Nanobody variants against a Flavobacteriaceae redoxin family protein

The target is a redoxin family protein from Flavobacteriaceae.

Target sequence: MSIKRIILLVALHIFLVGNAQEKRFTQAALLDTLIDTQGNRVTFASVLKKHEGKPVFIDIWATWCRDCLVAMPQLHELMDDAKKVDFVFISLDRNQDSWRKGIEKYDLGQREHYFSVEGWKSDLFSSIDLDWIPRYMIIGPDGKIELFKAIKLDDIELKRIIDLNHKK

Starting nanobody sequence: DVQLVESGGGLVQPGGSLRLSCVASGFTFSDSWMGWVRQAPGKGLEWVSEISFTGDTYYADSVKGRFAISRDNAKNTLYLQMNRLKPEDTAVYYCARGEDRGPGKFYAGQGTQVTVSS

All structures and effects on binding described here are computed predictions, not measurements.

1. The Y58K+R101Q variant seems, in the prediction, to bind the target less strongly than the parent sequence, which is the best design so far and here the starting one. In the parent, Tyr58 of the binder's CDR2 loop lies against target Asp97, Ser98 and Lys101, while binder Arg101 rests on target Trp132. The variant cannot be placed reliably, so its contacts are unknown, and either mutation could be responsible.

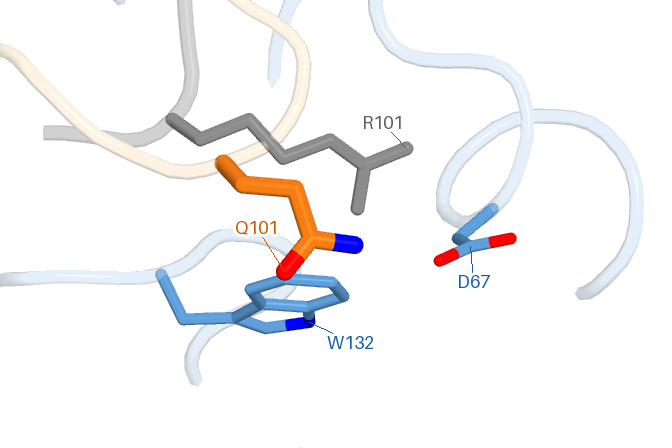
R101Q overlaid on the parent's pose near target Asp67 and Trp132, with the old side chain in gray, the new one in orange and target residues in blue. These views use one predicted model apiece and draw its polar contacts as dashes; the text follows the consensus of the predictions, so the two can differ.

2. In terms of binding the target, F53V+Y58Q is expected to make the binder inferior to the parent sequence. Both mutations remove aromatic rings from CDR2: Phe53 covers target Leu69, and Tyr58 spans target Asp97, Ser98 and Lys101. No dependable pose emerges for the variant. A short valine and a flexible, polar glutamine plausibly cover these surfaces less well, though their effects cannot be separated.

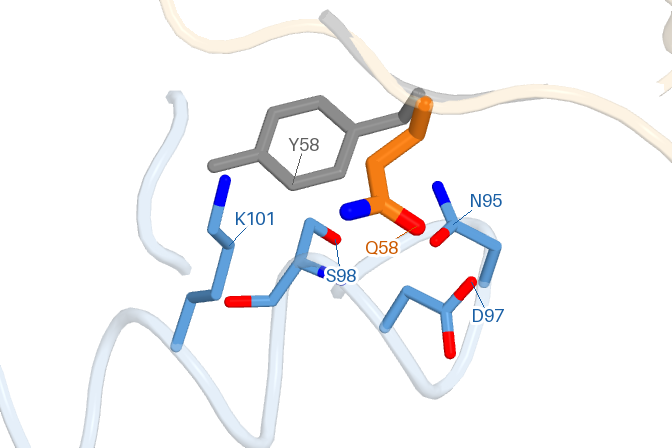
Y58Q overlaid on the parent's pose, with target Asn95, Asp97, Ser98 and Lys101.

3. For the R101G variant, the predicted binding affinity declines. Glycine removes the binder side chain that lies on target Trp132, and the binding mode becomes uncertain. Arginine can stack well on an indole ring, so the starting design may rely on that contact, or may cope poorly with a more flexible loop.

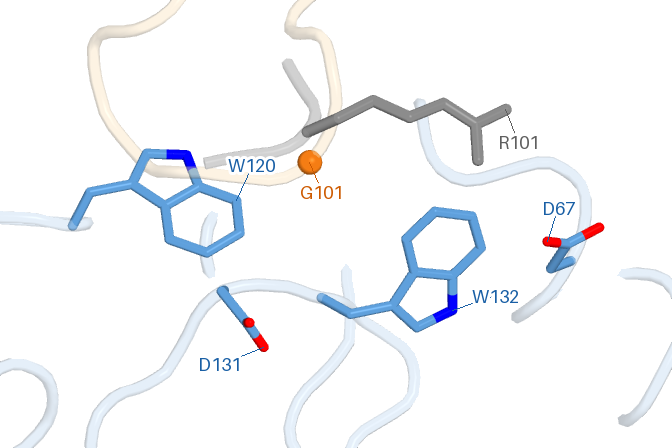
R101G overlaid on the parent's pose, with target Asp67, Trp120, Asp131 and Trp132.

4. The computed outcome of S32Y+T54D for engagement of the target is an improvement, and the variant becomes the parent sequence. Binder Thr54 in CDR2 only grazes target Lys105, whereas Asp54 forms a salt bridge with it. CDR1 position 32 makes no lasting contact as serine or tyrosine. Elsewhere, binder Asp56 pairs with target Lys101 and backbone hydrogen bonds appear at binder Asp31 and Gly102, while binder Asp100 leaves target Trp120. Matching acids to the lysines of this target helix is a likely explanation, but neither mutation is tested alone.

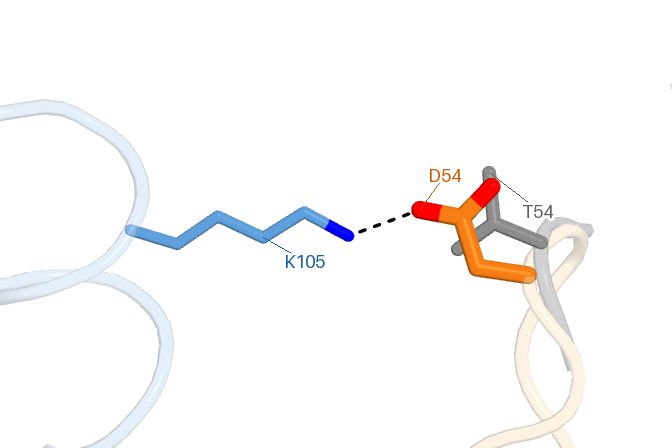
T54D beside target Lys105.

5. In our computational screen, W33Y+R101G is predicted to weaken binding. Binder Trp33 in CDR1 lies across target Thr63, Trp64 and Ser98. Tyr33 adds hydrogen bonding to Thr63, but its smaller ring does not reach Ser98. Binder position 101 trades packing on target Trp132 for a backbone hydrogen bond with target Ile133, and the backbone bonds at binder Asp31 and Gly102 disappear. The new polar contacts apparently do not repay these losses.

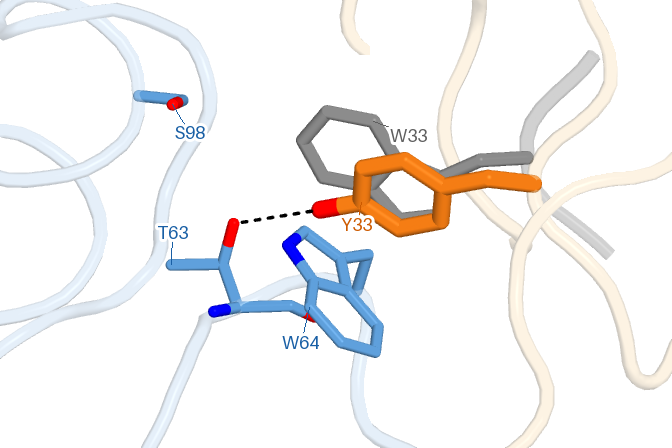
W33Y with target Thr63, Trp64 and Ser98.

6. It seems from the modelling that the D100L+R101L variant binds far less strongly than the parent sequence. Binder Asp100 in CDR3 and its neighbour Arg101 sit against target Trp64 and Trp132, respectively. Leucine might appear a natural partner for tryptophan, yet the variant has no credible pose. Removing both charges may disturb the loop, although no contacts are available to confirm this.

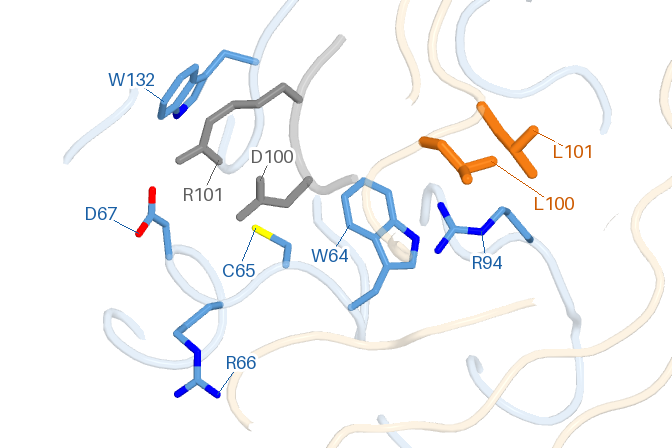
D100L+R101L overlaid on the parent's pose, with target residues including Trp64, Arg66, Arg94 and Trp132.

7. For target binding, D56Q+G102M is predicted to make the binder far inferior to the parent sequence. In the parent, CDR2 Asp56 forms a salt bridge with target Lys101, and binder Gly102 bonds to target Asp131 backbone to backbone. The variant's placement is unresolved. Glutamine lacks the charge for that bridge, and methionine cannot adopt all the backbone angles open to glycine, so either could contribute.

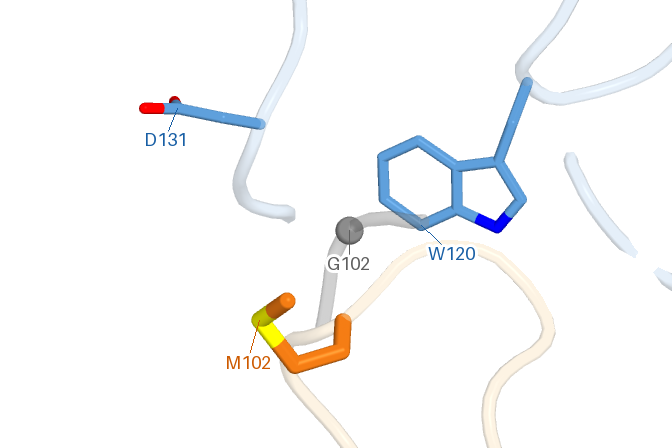
G102M near target Trp120 and Asp131.

8. For the D31G variant, the predicted affinity improves, and the mutation is carried forward. Binder Asp31 in CDR1 engages target Arg66 through a salt bridge, packing and a backbone hydrogen bond, while Gly31 hardly reaches it. The bond between binder Gly102 and target Asp131 also goes. These losses do not explain the gain. Glycine may let CDR1 settle into a more favorable shape.

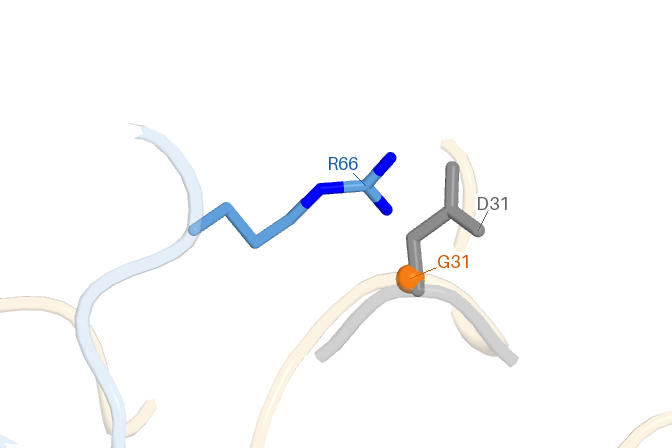
D31G beside target Arg66.

9. The modelled outcome of G102R for engagement of the target is a loss. Binder Gly102 only brushes target Trp120 and Asp131, whereas Arg102 lies on target Trp132 and its neighbours pick up target Asp131 and Ile133. Meanwhile, binder Trp47 comes away from target Arg94, and binder Asp100 from target Trp64. Accommodating a side chain here appears to cost more useful contacts elsewhere.

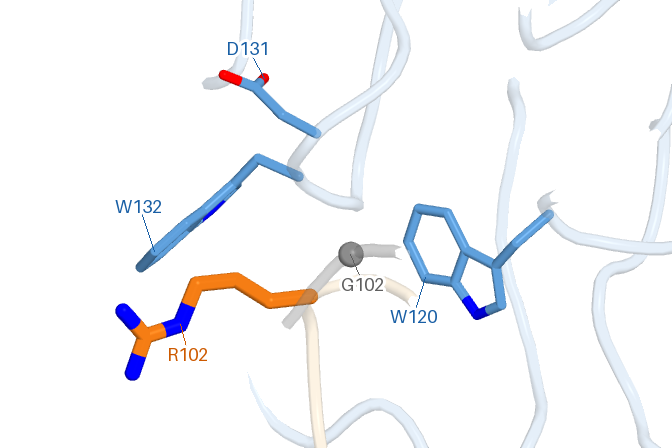
G102R with target Trp120, Asp131 and Trp132.

10. In our screen, D100W+G102M is predicted to weaken binding greatly. In the current parent sequence, binder Asp100 touches target Trp64 and Trp120 and hydrogen bonds to the latter, with binder Gly102 at the edge of the contact. The variant yields no trustworthy pose. Two bulky residues may crowd this loop, and tryptophan cannot accept a hydrogen bond as aspartate does.

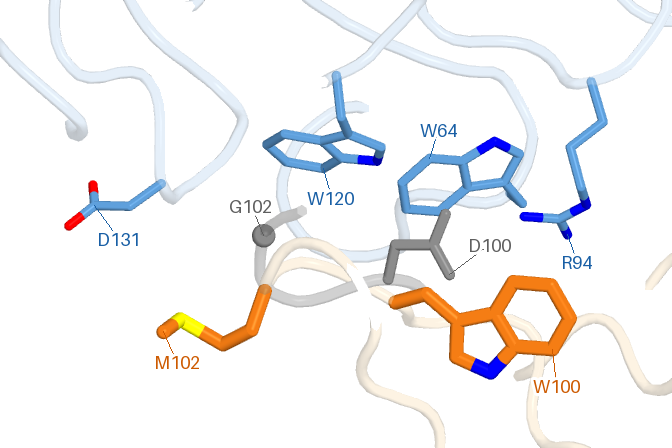
D100W+G102M with target Trp64, Arg94, Trp120 and Asp131.

11. The G98A+R101G variant seems, as modelled, to bind more strongly than the parent sequence, and takes its place. Binder Ala98 in CDR3 keeps the backbone hydrogen bond to target Arg94 and adds packing against target Trp64. Binder Gly101 gives up target Trp132 and only skims target Arg94 and Trp120. Since R101G alone is unfavorable in trial 3, its effect may depend on the surrounding sequence. The alanine methyl plausibly fills a small gap, but the gain belongs to the pair.

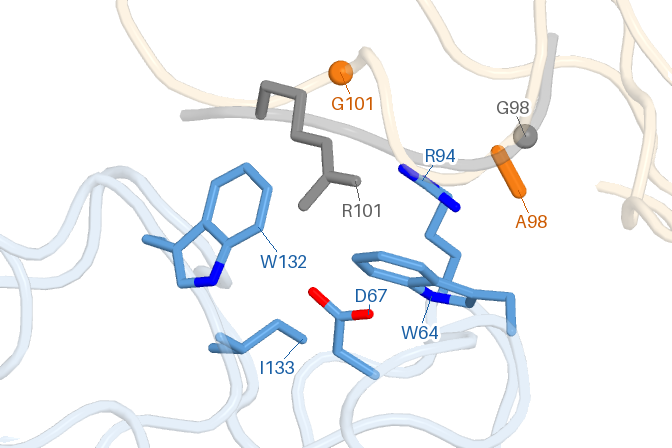
G98A+R101G with target Trp64, Asp67, Arg94, Trp132 and Ile133.

12. In terms of predicted binding, W33Y+A98G leaves the binder far inferior to the parent sequence. Binder Tyr33 again hydrogen bonds to target Thr63 but misses target Ser98. Binder Gly98 keeps neither alanine's packing on target Trp64 nor the backbone bond to target Arg94. The pose shifts, and binder Tyr32 loses the hydrogen bond it makes to target Arg66 in the parent. Shrinking two residues that both meet target Trp64 probably loosens the fit.

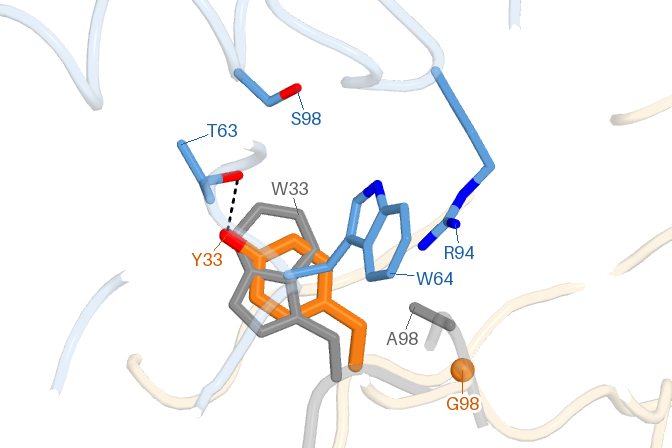
W33Y+A98G with target Thr63, Trp64, Arg94 and Ser98.

13. For the E50D variant, the computed affinity declines. At this CDR2 position, glutamate and aspartate both form a salt bridge with target Arg94, and the variant even adds contact between binder Trp47 and target Asn95. The contacts therefore offer no clear cause. Aspartate is one methylene shorter and may reach the arginine with poorer geometry.

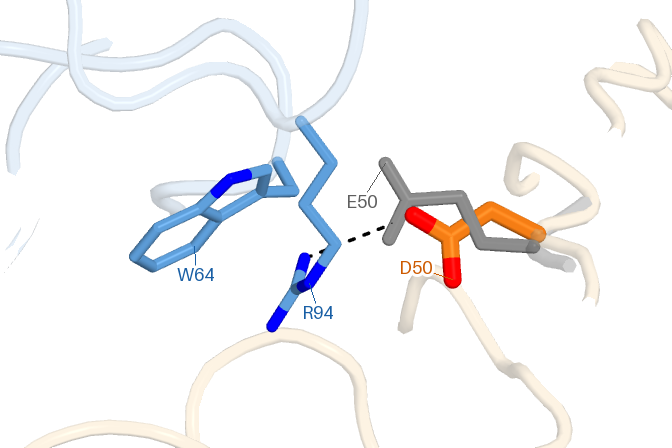
E50D with target Trp64 and Arg94.

14. The predicted outcome of G102V for engagement of the target is a large loss. Binder Gly102 lies just within reach of target Trp120, while Val102 settles on target Trp132 in a shifted pose. Binder Ala98 loses its hold on target Trp64 and Arg94, and binder Glu99 also leaves that tryptophan. As in trial 9, gaining Trp132 coincides with losing contact at Trp64, which suggests that glycine permits a loop shape that branched valine resists.

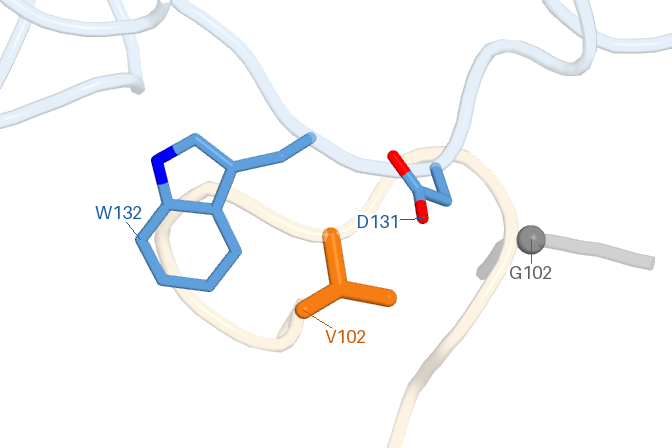
G102V with target Asp131 and Trp132, the parent binder overlaid on the variant's pose.

15. In our computational screen, A98S+E99I is predicted to weaken binding sharply. Both CDR3 residues lie against target Trp64 in the parent sequence. Binder Ser98 hydrogen bonds to target Arg94 but no longer packs on the tryptophan, and binder Ile99 scarcely meets it despite being more hydrophobic. Uncovering Trp64 seems to outweigh a salt bridge gained between binder Lys64 and target Asp97.

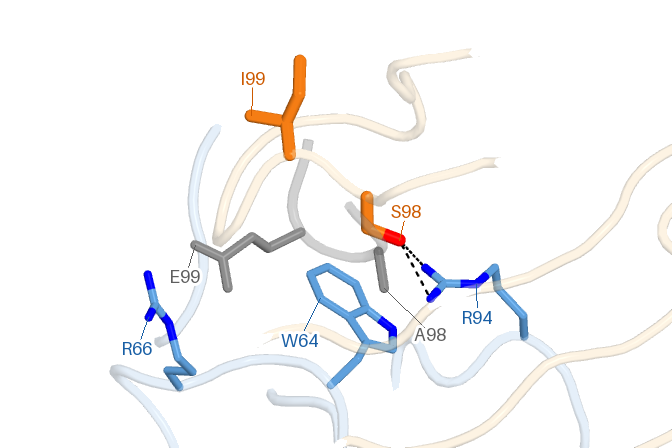
A98S+E99I with target Trp64, Arg66 and Arg94.

16. It seems from the prediction that the G31L+K105L variant binds less strongly than the parent sequence. Binder Leu31, like glycine, makes only glancing contact with target Arg66. The binder's own Lys105 sits at the fringe of target Asp131 and Trp132, whereas its replacement leans on target Arg94. The pose moves, separating binder Tyr32 from its packing on target Arg66 and binder Glu99 from target Trp64, and breaking the backbone bond of binder Ala98. That rearrangement may account for the decline.

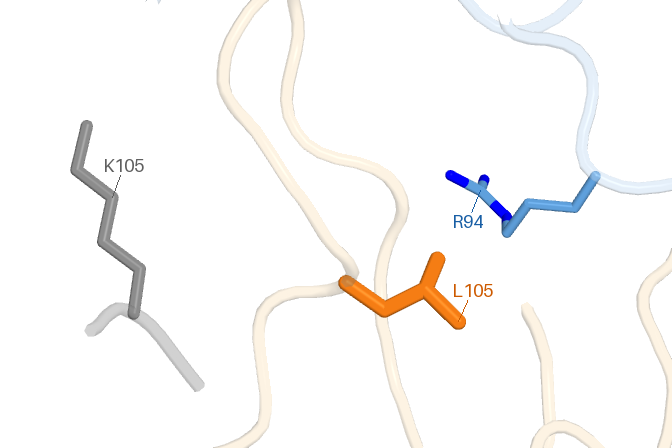
Binder K105L beside target Arg94, the parent binder overlaid on the variant's pose.

17. In terms of binding the target, A98S is expected to make the binder inferior to the parent sequence. Binder Ala98 packs on target Trp64 and bonds through its backbone to target Arg94, while serine retains only faint contact with either. This single mutation suggests that a nonpolar methyl suits the spot beside the indole better than a hydroxyl group does. The steeper drop in trial 15 implies that E99I adds a cost there.

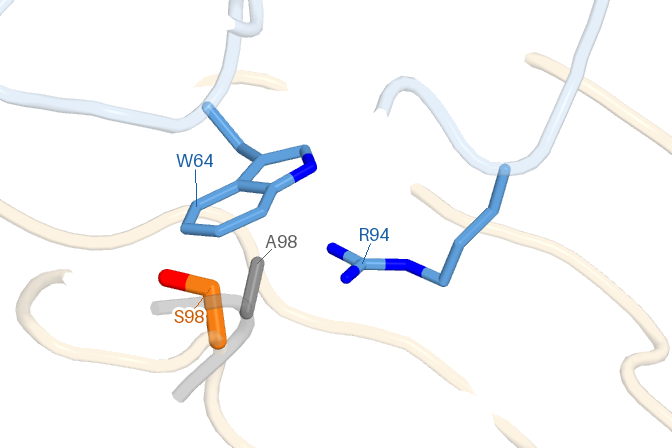
A98S with target Trp64 and Arg94.

18. For the G31Q+G102A variant, the predicted affinity declines steeply. Binder Gln31 gains a hydrogen bond to target Arg66, which glycine hardly touches, but binder Tyr32 loses both its bond and its packing there. Binder Ala102 reaches target Trp132, as arginine and valine do, and binder Trp47 comes off target Arg94. Even a methyl at position 102 may redirect the loop, though G31Q could share the responsibility.

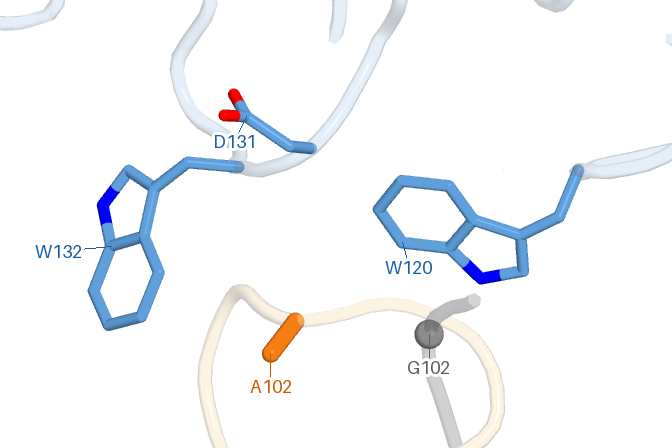
G102A with target Trp120, Asp131 and Trp132.

The best design overall is the variant from trial 11, which carries D31G+S32Y+T54D+G98A+R101G relative to the start. It is predicted to bind far better than the starting sequence, and its interface is modelled with confidence.

Final sequence: DVQLVESGGGLVQPGGSLRLSCVASGFTFSGYWMGWVRQAPGKGLEWVSEISFDGDTYYADSVKGRFAISRDNAKNTLYLQMNRLKPEDTAVYYCARAEDGGPGKFYAGQGTQVTVSS

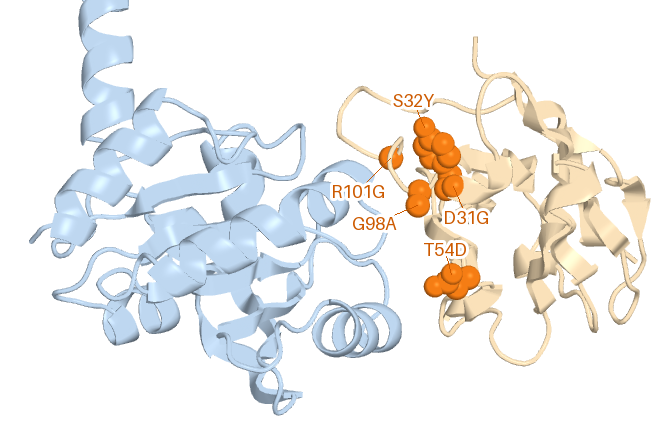
The whole final complex, with the target in pale blue, the binder in pale orange and the side chains that differ from the start as orange spheres.

The predictions favor a binder that holds target Trp64 and Arg94 together. Binder Trp33, Ala98 and Glu99 surround the tryptophan, while binder Trp47, Glu50 and the Ala98 backbone engage the arginine. Single mutations support nonpolar alanine over serine at binder position 98, and the longer acid at position 50. The preferences for a large aromatic ring at 33 and glutamate at 99 rest on paired mutations.

Around this center, the favored design sets binder Asp54 and Asp56 against target Lys105 and Lys101, respectively. Binder aromatics cover the neighbouring surfaces: Tyr32 on target Arg66, Phe53 on target Leu69, and Tyr58 on target Asn95, Asp97 and Ser98. Binder Pro103 rests on target Trp120 and Asp131. Glycine is favored at binder positions 31 and 102, and at 101 it is part of an improvement only alongside Ala98.

The predictions argue against any tested side chain at binder position 102, against the combinations that put hydrophobic residues in place of the charged ones at 99 to 101, and against those that shrink the interface aromatics. An added hydrogen bond or a new contact with target Trp132 does not appear to pay when it disturbs the hold on target Trp64 and Arg94.